# Side-chain swaps in a minibinder against a bacterial DUF695 protein

The starting design is a helical minibinder of 70 residues, modelled against a bacterial DUF695 domain-containing protein. All complexes described here are computed, and the binding outcomes drawn from them are predictions rather than measurements.

Target sequence: MIREFFLDKYVFIGLTNLNNGFDAPGIKYFSESDFDIVLSRVQQLGLGIYGIEPWQNGEYYCAVIYEEFTDDPKDPNWYIKVFEDFKKSGQELQYAASYFVPNEILAKDASN

Starting binder sequence: SAEEIREERYKLGREIMEEVVRERGGSLSEEEKEELIERQSEYLADNIPVAELSRGYEFGEEDVDELLRQ

Predicted complex (target, then binder):
Amino acid sequence: MIREFFLDKYVFIGLTNLNNGFDAPGIKYFSESDFDIVLSRVQQLGLGIYGIEPWQNGEYYCAVIYEEFTDDPKDPNWYIKVFEDFKKSGQELQYAASYFVPNEILAKDASN
Amino acid sequence: SAEEIREERYKLGREIMEEVVRERGGSLSEEEKEELIERQSEYLADNIPVAELSRGYEFGEEDVDELLRQ
């Protein structure tokens, strides 16, 4: 998907996908420290987060979606708050998420 | 378990694909519709987190052309 190429190029570059086979091969999982970088890049690029889905020890932990907090997946306050709450739990989590890449940003990247 | 979660992704993805095909699949035969639904449901189960698929048809609407590609 064009969106996935964009994410690989600008959001996930230099980070380590922790999914070594514990889930379906197309889903990327990040450490807490790498996911902090992911969210920082999402915010700086003007993207959004539809949902955050941490796993623990190769098992589903939970999922949180933006609709529970805001009308706008681009509002960084919702996913920063949720991530801070996960970090405070002290649990070692592996983070998958769903990303919103506005079509105008995809079109701009395609023309470059 | 991971297997149970993959099954949940498949179920959610299938619901999305049925609606996408119903709303936007106009010229496809019934056999083509079922083949597309099944193929894309397997793709969604393997590639898209539950958190994204829980958006339902709104997810599919954003990616309609990609989801309908044969």

On the binder's first helix, Ala2 and Ile5 rest against target Trp55, Ile5 also meets target Tyr60, and Arg9 pairs with target Asp23. Asp46, on the second helix, bonds to the backbone of the same target loop that carries Asp23. The third helix lies across the target's strands, where binder Val50 and Ala51 make backbone hydrogen bonds to target Glu53, while binder Glu52 forms a salt bridge with target Arg3. The fourth helix reaches target Tyr50 and Met1.

Each variant is built on the incumbent, the best design up to that point, and compared with it.

## The target's Asp23 loop and neighbouring strands

R9Y replaces the binder arginine that forms a salt bridge with target Asp23 and lies against target Ile27. The predicted effect is negative, and the variant cannot be placed reliably on the target. Tyrosine has no positive charge to offer the aspartate, which is a plausible cause.

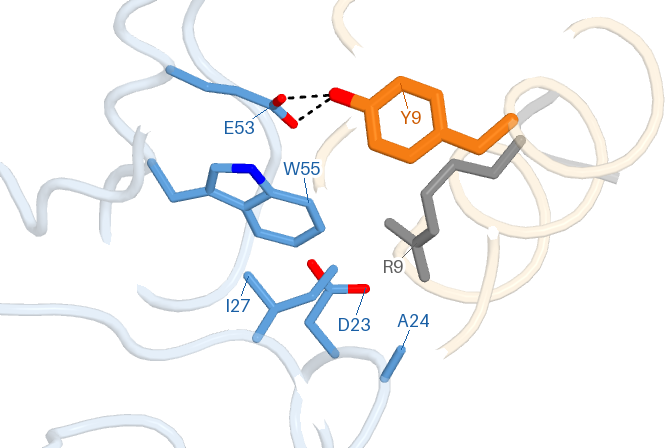
The R9Y swap near target Asp23, Ile27 and Trp55, with the old side chain in gray, the new one in orange and target residues in blue. Only one of the repeated predictions is pictured each time, with dashes for its possible hydrogen bonds; the text counts only contacts that most of the models share.

E62D shortens a fourth-helix glutamate that hydrogen-bonds to target Tyr50. The predicted effect is neutral, so the starting design remains the incumbent. Aspartate makes the same bond, suggesting that either carboxylate can span the distance.

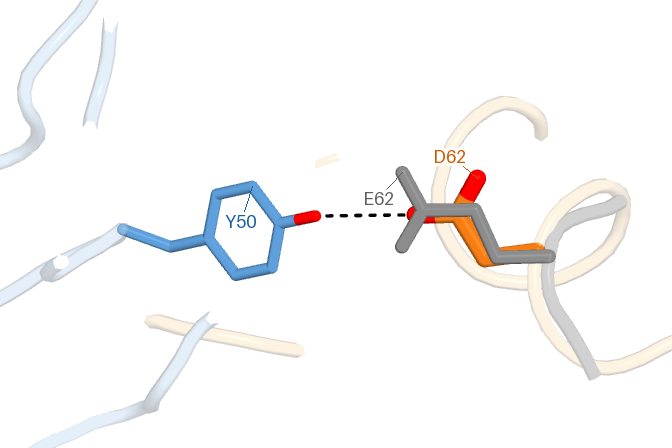
E62D beside target Tyr50.

D46K reverses the charge of the binder residue whose backbone bonds to that of target Gly26. This has a negative predicted effect, with no dependable pose. A backbone bond needs no particular side chain, so that contact alone does not explain the result; lysine's length or charge may suit the loop poorly.

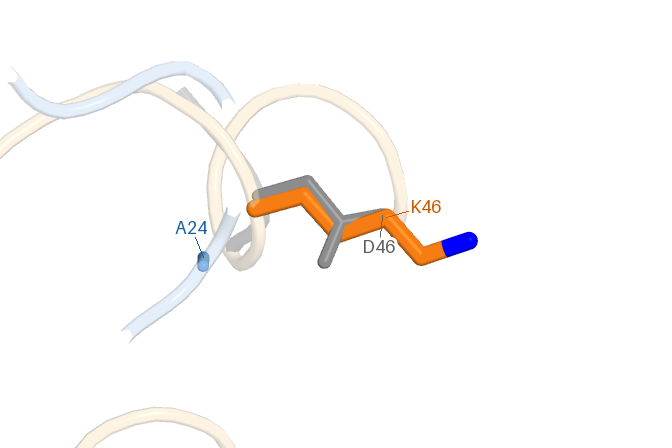
D46K near target Ala24, with the variant superimposed on the earlier design's pose.

P49E changes a binder loop proline that only grazes target Ile27, Glu53 and Ala97. The predicted effect is negative, and the binding geometry is uncertain. Proline restricts the backbone and may hold the entry to the third helix in shape. A new carboxylate near target Glu53 could also be unwelcome.

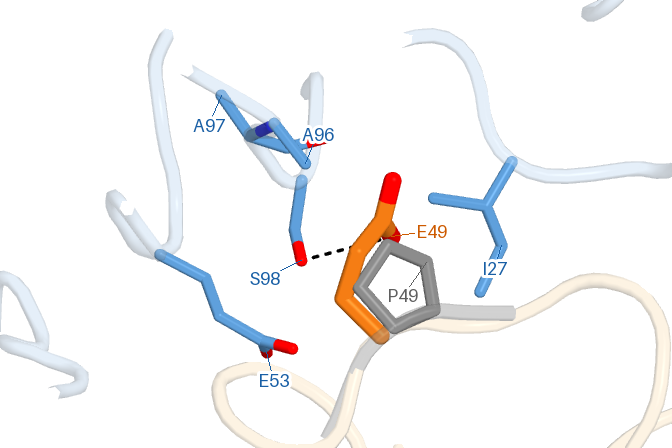
P49E among target Ile27, Glu53, Ala96 and Ala97.

R9W/V50H puts aromatic rings in place of the arginine paired with target Asp23 and the valine whose backbone bonds to target Glu53. Together the swaps have a negative predicted effect and yield no trustworthy pose. Losing the salt bridge could be enough, but the histidine's share cannot be separated.

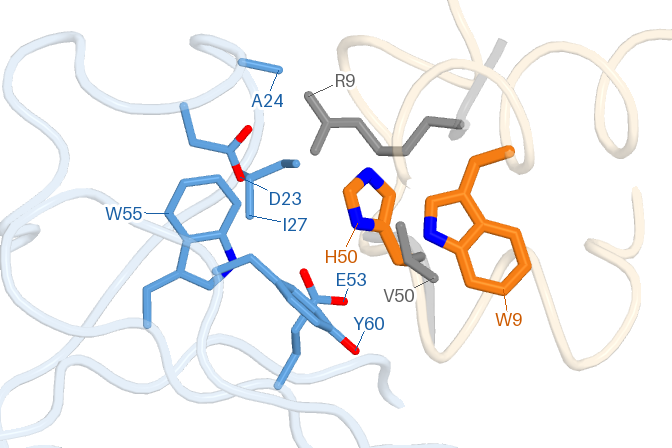
R9W/V50H with target Asp23, Ile27, Glu53, Trp55 and Tyr60.

R9Y/E62Y replaces the binder's partners for target Asp23 and Tyr50 with tyrosines. The predicted effect is again negative, and the placement is unresolved. Since R9Y is unfavorable alone, this says little about tyrosine at binder position 62.

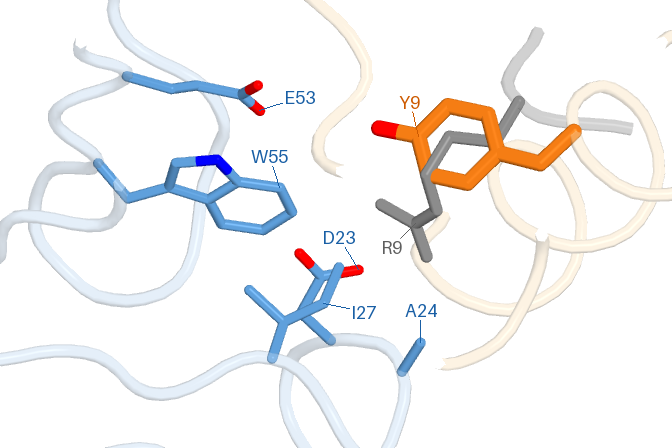
The R9Y swap of this pair, near target Asp23, Ile27 and Trp55.

R9V/E62G exchanges the same two residues, which contact target Asp23, Ile27 and Tyr50, for smaller ones. The pair is negative in its predicted effect and gives no reliable complex. Valine cannot form a salt bridge, and glycine may loosen the fourth helix, so either could contribute. The starting design is still the incumbent.

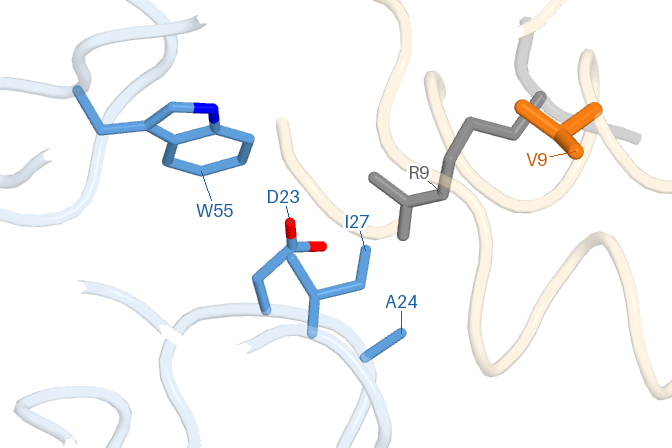
The R9V swap of this pair, near target Asp23, Ala24, Ile27 and Trp55.

## The binder's central loop and the start of its third helix

I48Y enlarges a binder loop residue in light contact with target Arg3 and Ile27. The predicted effect is positive, and the variant becomes the incumbent. Tyrosine keeps those glancing contacts and also brushes target Met1 and Glu4. Elsewhere, binder Asp46 settles against target Ala24, and binder Asp63 against target Met1. The benefit may come from better overall seating, since the ring's own contacts are light.

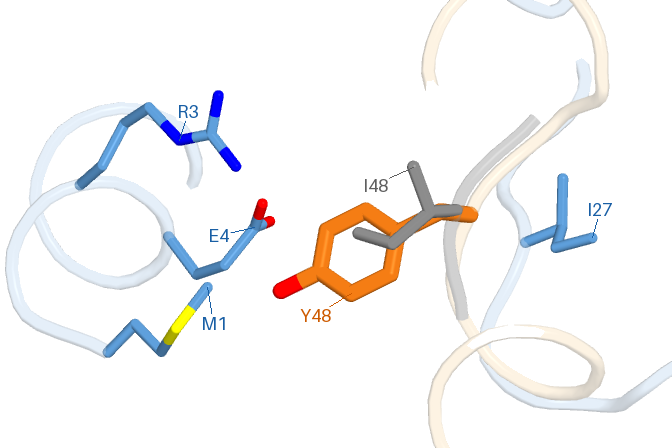
I48Y with target Met1, Arg3, Glu4 and Ile27.

P49M substitutes a flexible hydrophobic residue for the proline that skims target Ile27, Glu53, Ala96 and Ala97. The predicted effect is strongly negative, leaving no credible pose. Both a charged and a nonpolar replacement fare badly, which points to proline's compact shape or backbone constraint as the useful property.

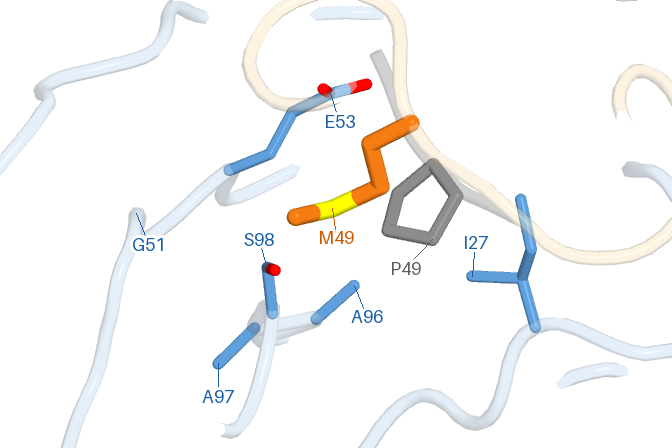
P49M among target Ile27, Glu53, Ala96 and Ala97.

V50L lengthens a binder residue that engages target Glu53 through its backbone. With a positive predicted effect, it joins I48Y in the incumbent. Leucine keeps the hydrogen bond and reaches target Tyr60, while binder Glu62 gains packing against target Tyr50. The extra carbon probably lets the leucine cover aromatic surface beyond valine's reach.

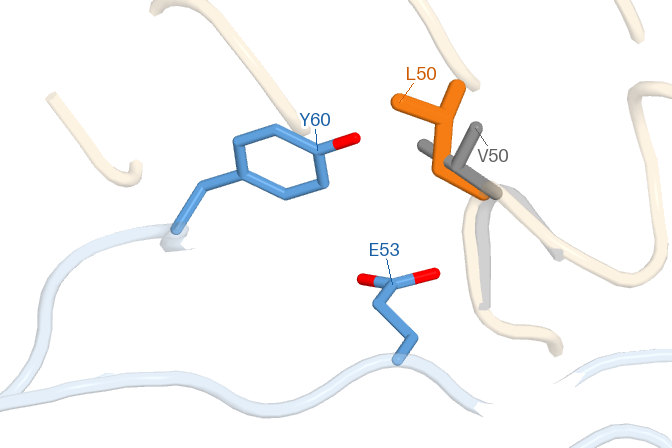
V50L beside target Glu53 and Tyr60.

## The binder's amino terminus

S1R places a long, positively charged side chain where serine makes only faint contact with target Glu59. The predicted effect is strongly negative, and no pose can be assigned with confidence. The serine's sparse contacts do not explain so large a change. A nearby acid is evidently no guarantee that arginine will help.

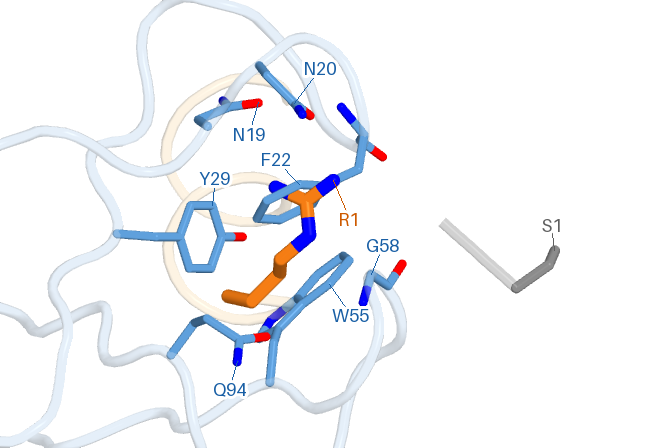
S1R near target Asn19, Phe22, Tyr29 and Trp55, with the variant superimposed on the earlier design's pose.

## The target's strand surface and its borders

A51I/E66I introduces two isoleucines. Binder Ala51 sits against target Gly51 and bonds through its backbone to target Glu53, while binder Glu66 leans on target Met1. The predicted effect is positive, and both swaps are carried forward.

Binder Ile51 keeps the alanine's contacts and adds packing on target Glu53, Ala97 and Ser98, and binder Ile66 stays on target Met1. Binder Glu52 gains a hydrogen bond to target Ser98, binder Arg55 a salt bridge to target Glu67, and binder Tyr57 a contact with target Arg3. The like-charge approach of binder Glu58 to target Glu67 disappears, as do the contacts of binder Glu62 with target Tyr50. Filling the space above a target glycine is an attractive explanation, although neither swap is tested alone.

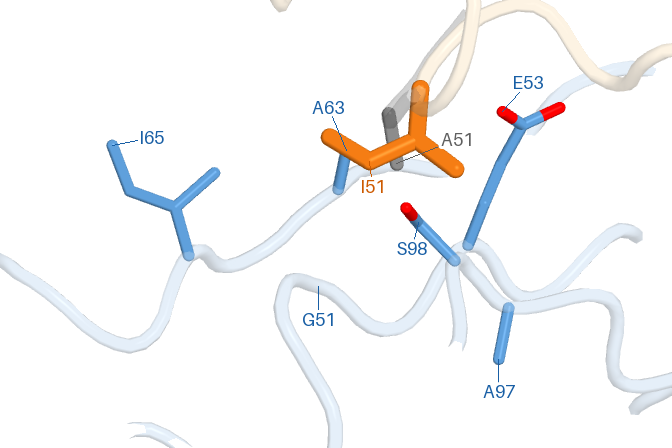
The A51I swap of this pair, among target Gly51, Glu53, Ala97 and Ser98.

E62D is now made in an incumbent whose Glu62 lies against target Ile2. The predicted effect is neutral, and glutamate stays. Aspartate has no consistent target contact. Binder Tyr57, Phe59 and Asp63 lose contacts with the target's first three residues, while binder Ile51 gains one with target Ile65. These changes may offset each other or simply matter little.

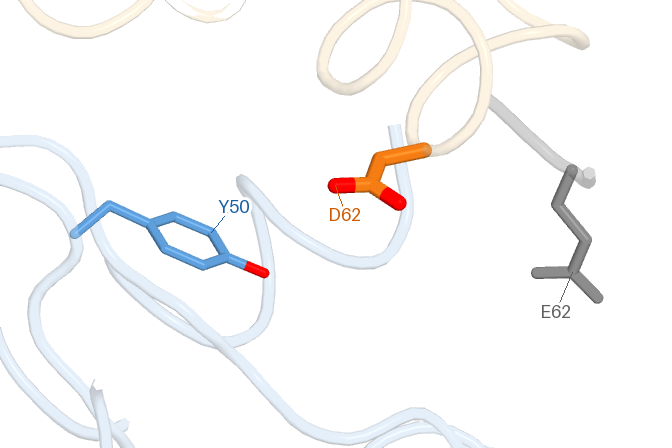
E62D and target Tyr50, with the old binder superimposed on the new pose.

I51D puts a carboxylate in place of the isoleucine covering target Gly51, Glu53, Ala97 and Ser98. Here the predicted effect is strongly negative. Aspartate retains the backbone bond and hydrogen-bonds to target Ser98, but binder Glu52 loses its own bond to that serine. Binder Pro49 and Leu50 also lose their packing on target Ile27 and Tyr60, respectively. Burying an acid beside target Glu53 probably costs more than is returned by new hydrogen bonds, including those from binder Arg55 and Glu58 to target Tyr50.

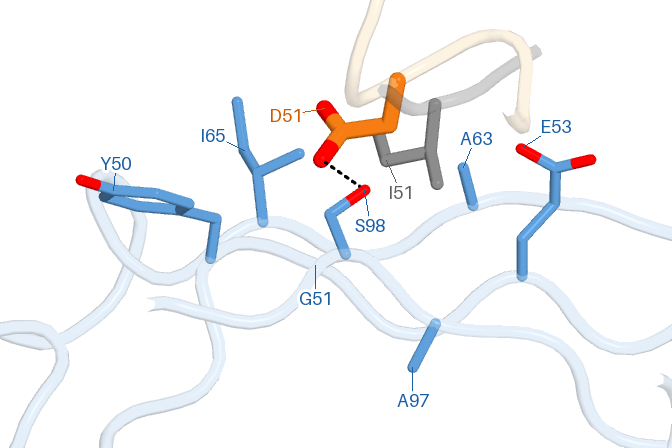
I51D among target Gly51, Glu53, Ile65 and Ser98.

D46E adds a methylene to the aspartate that rests on target Ala24 and shares a backbone bond with target Gly26. The predicted effect is negative by a large margin. Glutamate keeps both contacts and adds target Pro25, but the pose shifts: binder Ala2, Tyr48 and Arg55 lose their packing on target Trp55, Glu4 and Tyr50, respectively. Taken with D46K, this suggests that a longer side chain of either charge fits poorly here.

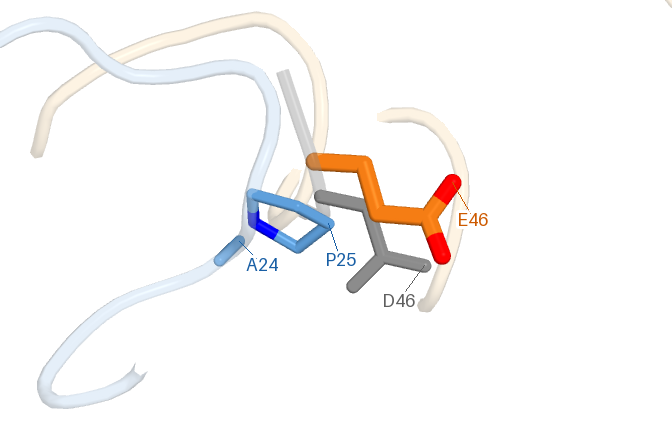
D46E beside target Ala24 and Pro25.

E58A trims a binder loop glutamate that has no persistent partner on the target. The predicted effect is positive, making this variant the incumbent. The backbone of Ala58 hydrogen-bonds to target Arg3, binder Ile51 gains target Ala63 and Ile65, and binder Arg55 also meets that isoleucine. In exchange, binder Tyr48 loses its contacts with target Glu4, and binder Pro49 its packing on target Ile27. Removing an unpaired charge, earlier seen near target Glu67, may let this region settle closer.

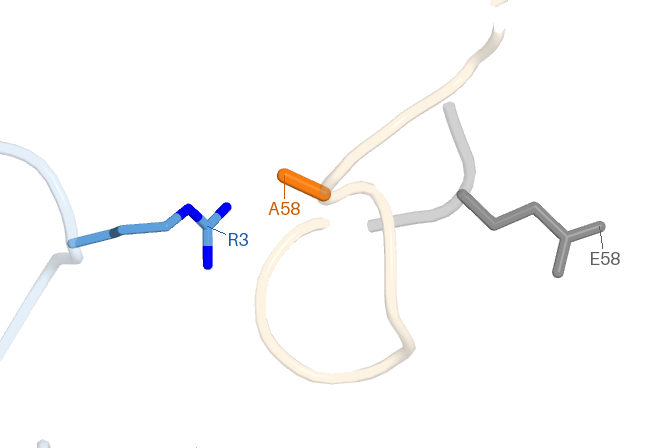
E58A and target Arg3, with the old binder superimposed on the new pose.

## Around target Tyr60

S1N changes the terminal serine, whose backbone now bonds to target Glu59. The predicted effect is neutral, and the swap is not kept. Asparagine lies against target Glu59 and hydrogen-bonds to the backbone of target Tyr60. One modest polar contact seems to stand in for another, at a position that accepts asparagine more readily than arginine.

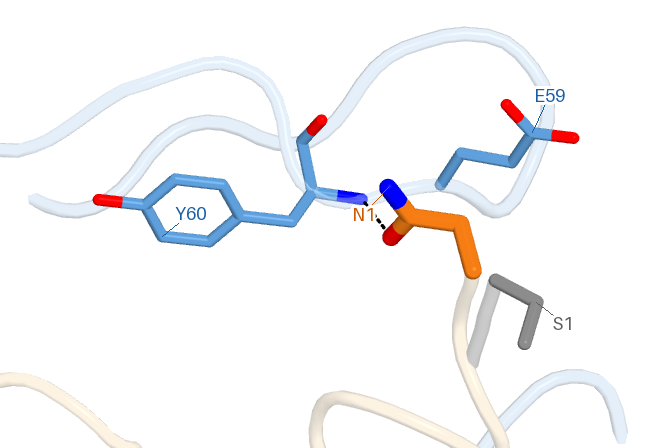
S1N beside target Glu59 and Tyr60.

L50R replaces the leucine that covers target Tyr60 and bonds through its backbone to target Glu53. The predicted effect is negative, so leucine stays. Arginine preserves both interactions and adds a hydrogen bond to the tyrosine, so the contacts do not account for the decline. The cost of ordering and partly desolvating a long, charged side chain may be responsible.

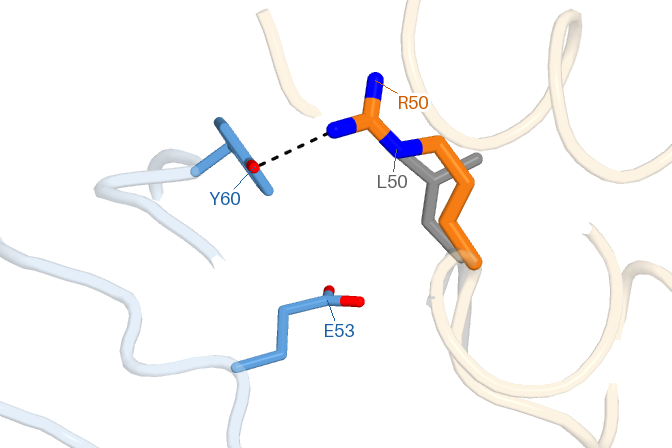
L50R beside target Glu53 and Tyr60.

## The interface as a whole

The best design carries I48Y/V50L/A51I/E58A/E66I. Relative to the start, the combined predicted effect is strongly positive, and the interface is modelled with confidence.

Final binder sequence: SAEEIREERYKLGREIMEEVVRERGGSLSEEEKEELIERQSEYLADNYPLIELSRGYAFGEEDVDILLRQ

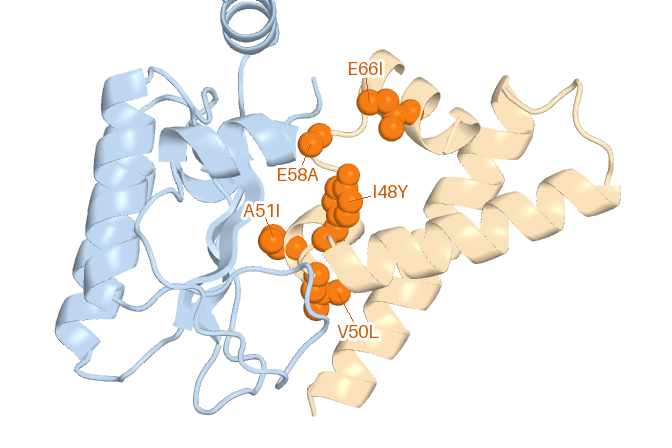
The final complex, with the target in pale blue, the binder in pale orange and side chains that differ from the start as orange spheres.

The predictions favor a binder that lays medium-sized hydrophobic side chains around target Glu53 while bonding to it through the backbone. Binder Leu50 covers target Tyr60, and binder Ile51 reaches target Ala63 and Ile65. Polar partners surround this core: binder Arg9 with target Asp23, binder Glu52 with target Ser98, binder Arg55 and Tyr57 with target Glu67, and binder Asp63 with target Arg3. Binder Ala2 and Ile5 cover target Trp55. Among these surrounding residues, only Arg9 is probed by swaps.

On the binder, the predictions also favor a short aspartate at 46, tyrosine at 48, proline at 49 and alanine over glutamate at 58. Position 62 accepts either acid, and position 1 serine or asparagine. They disfavor removing Arg9 or Pro49, lengthening residue 46, placing arginine at 1 or 50, and putting an acid at 51, even where the swap adds a hydrogen bond.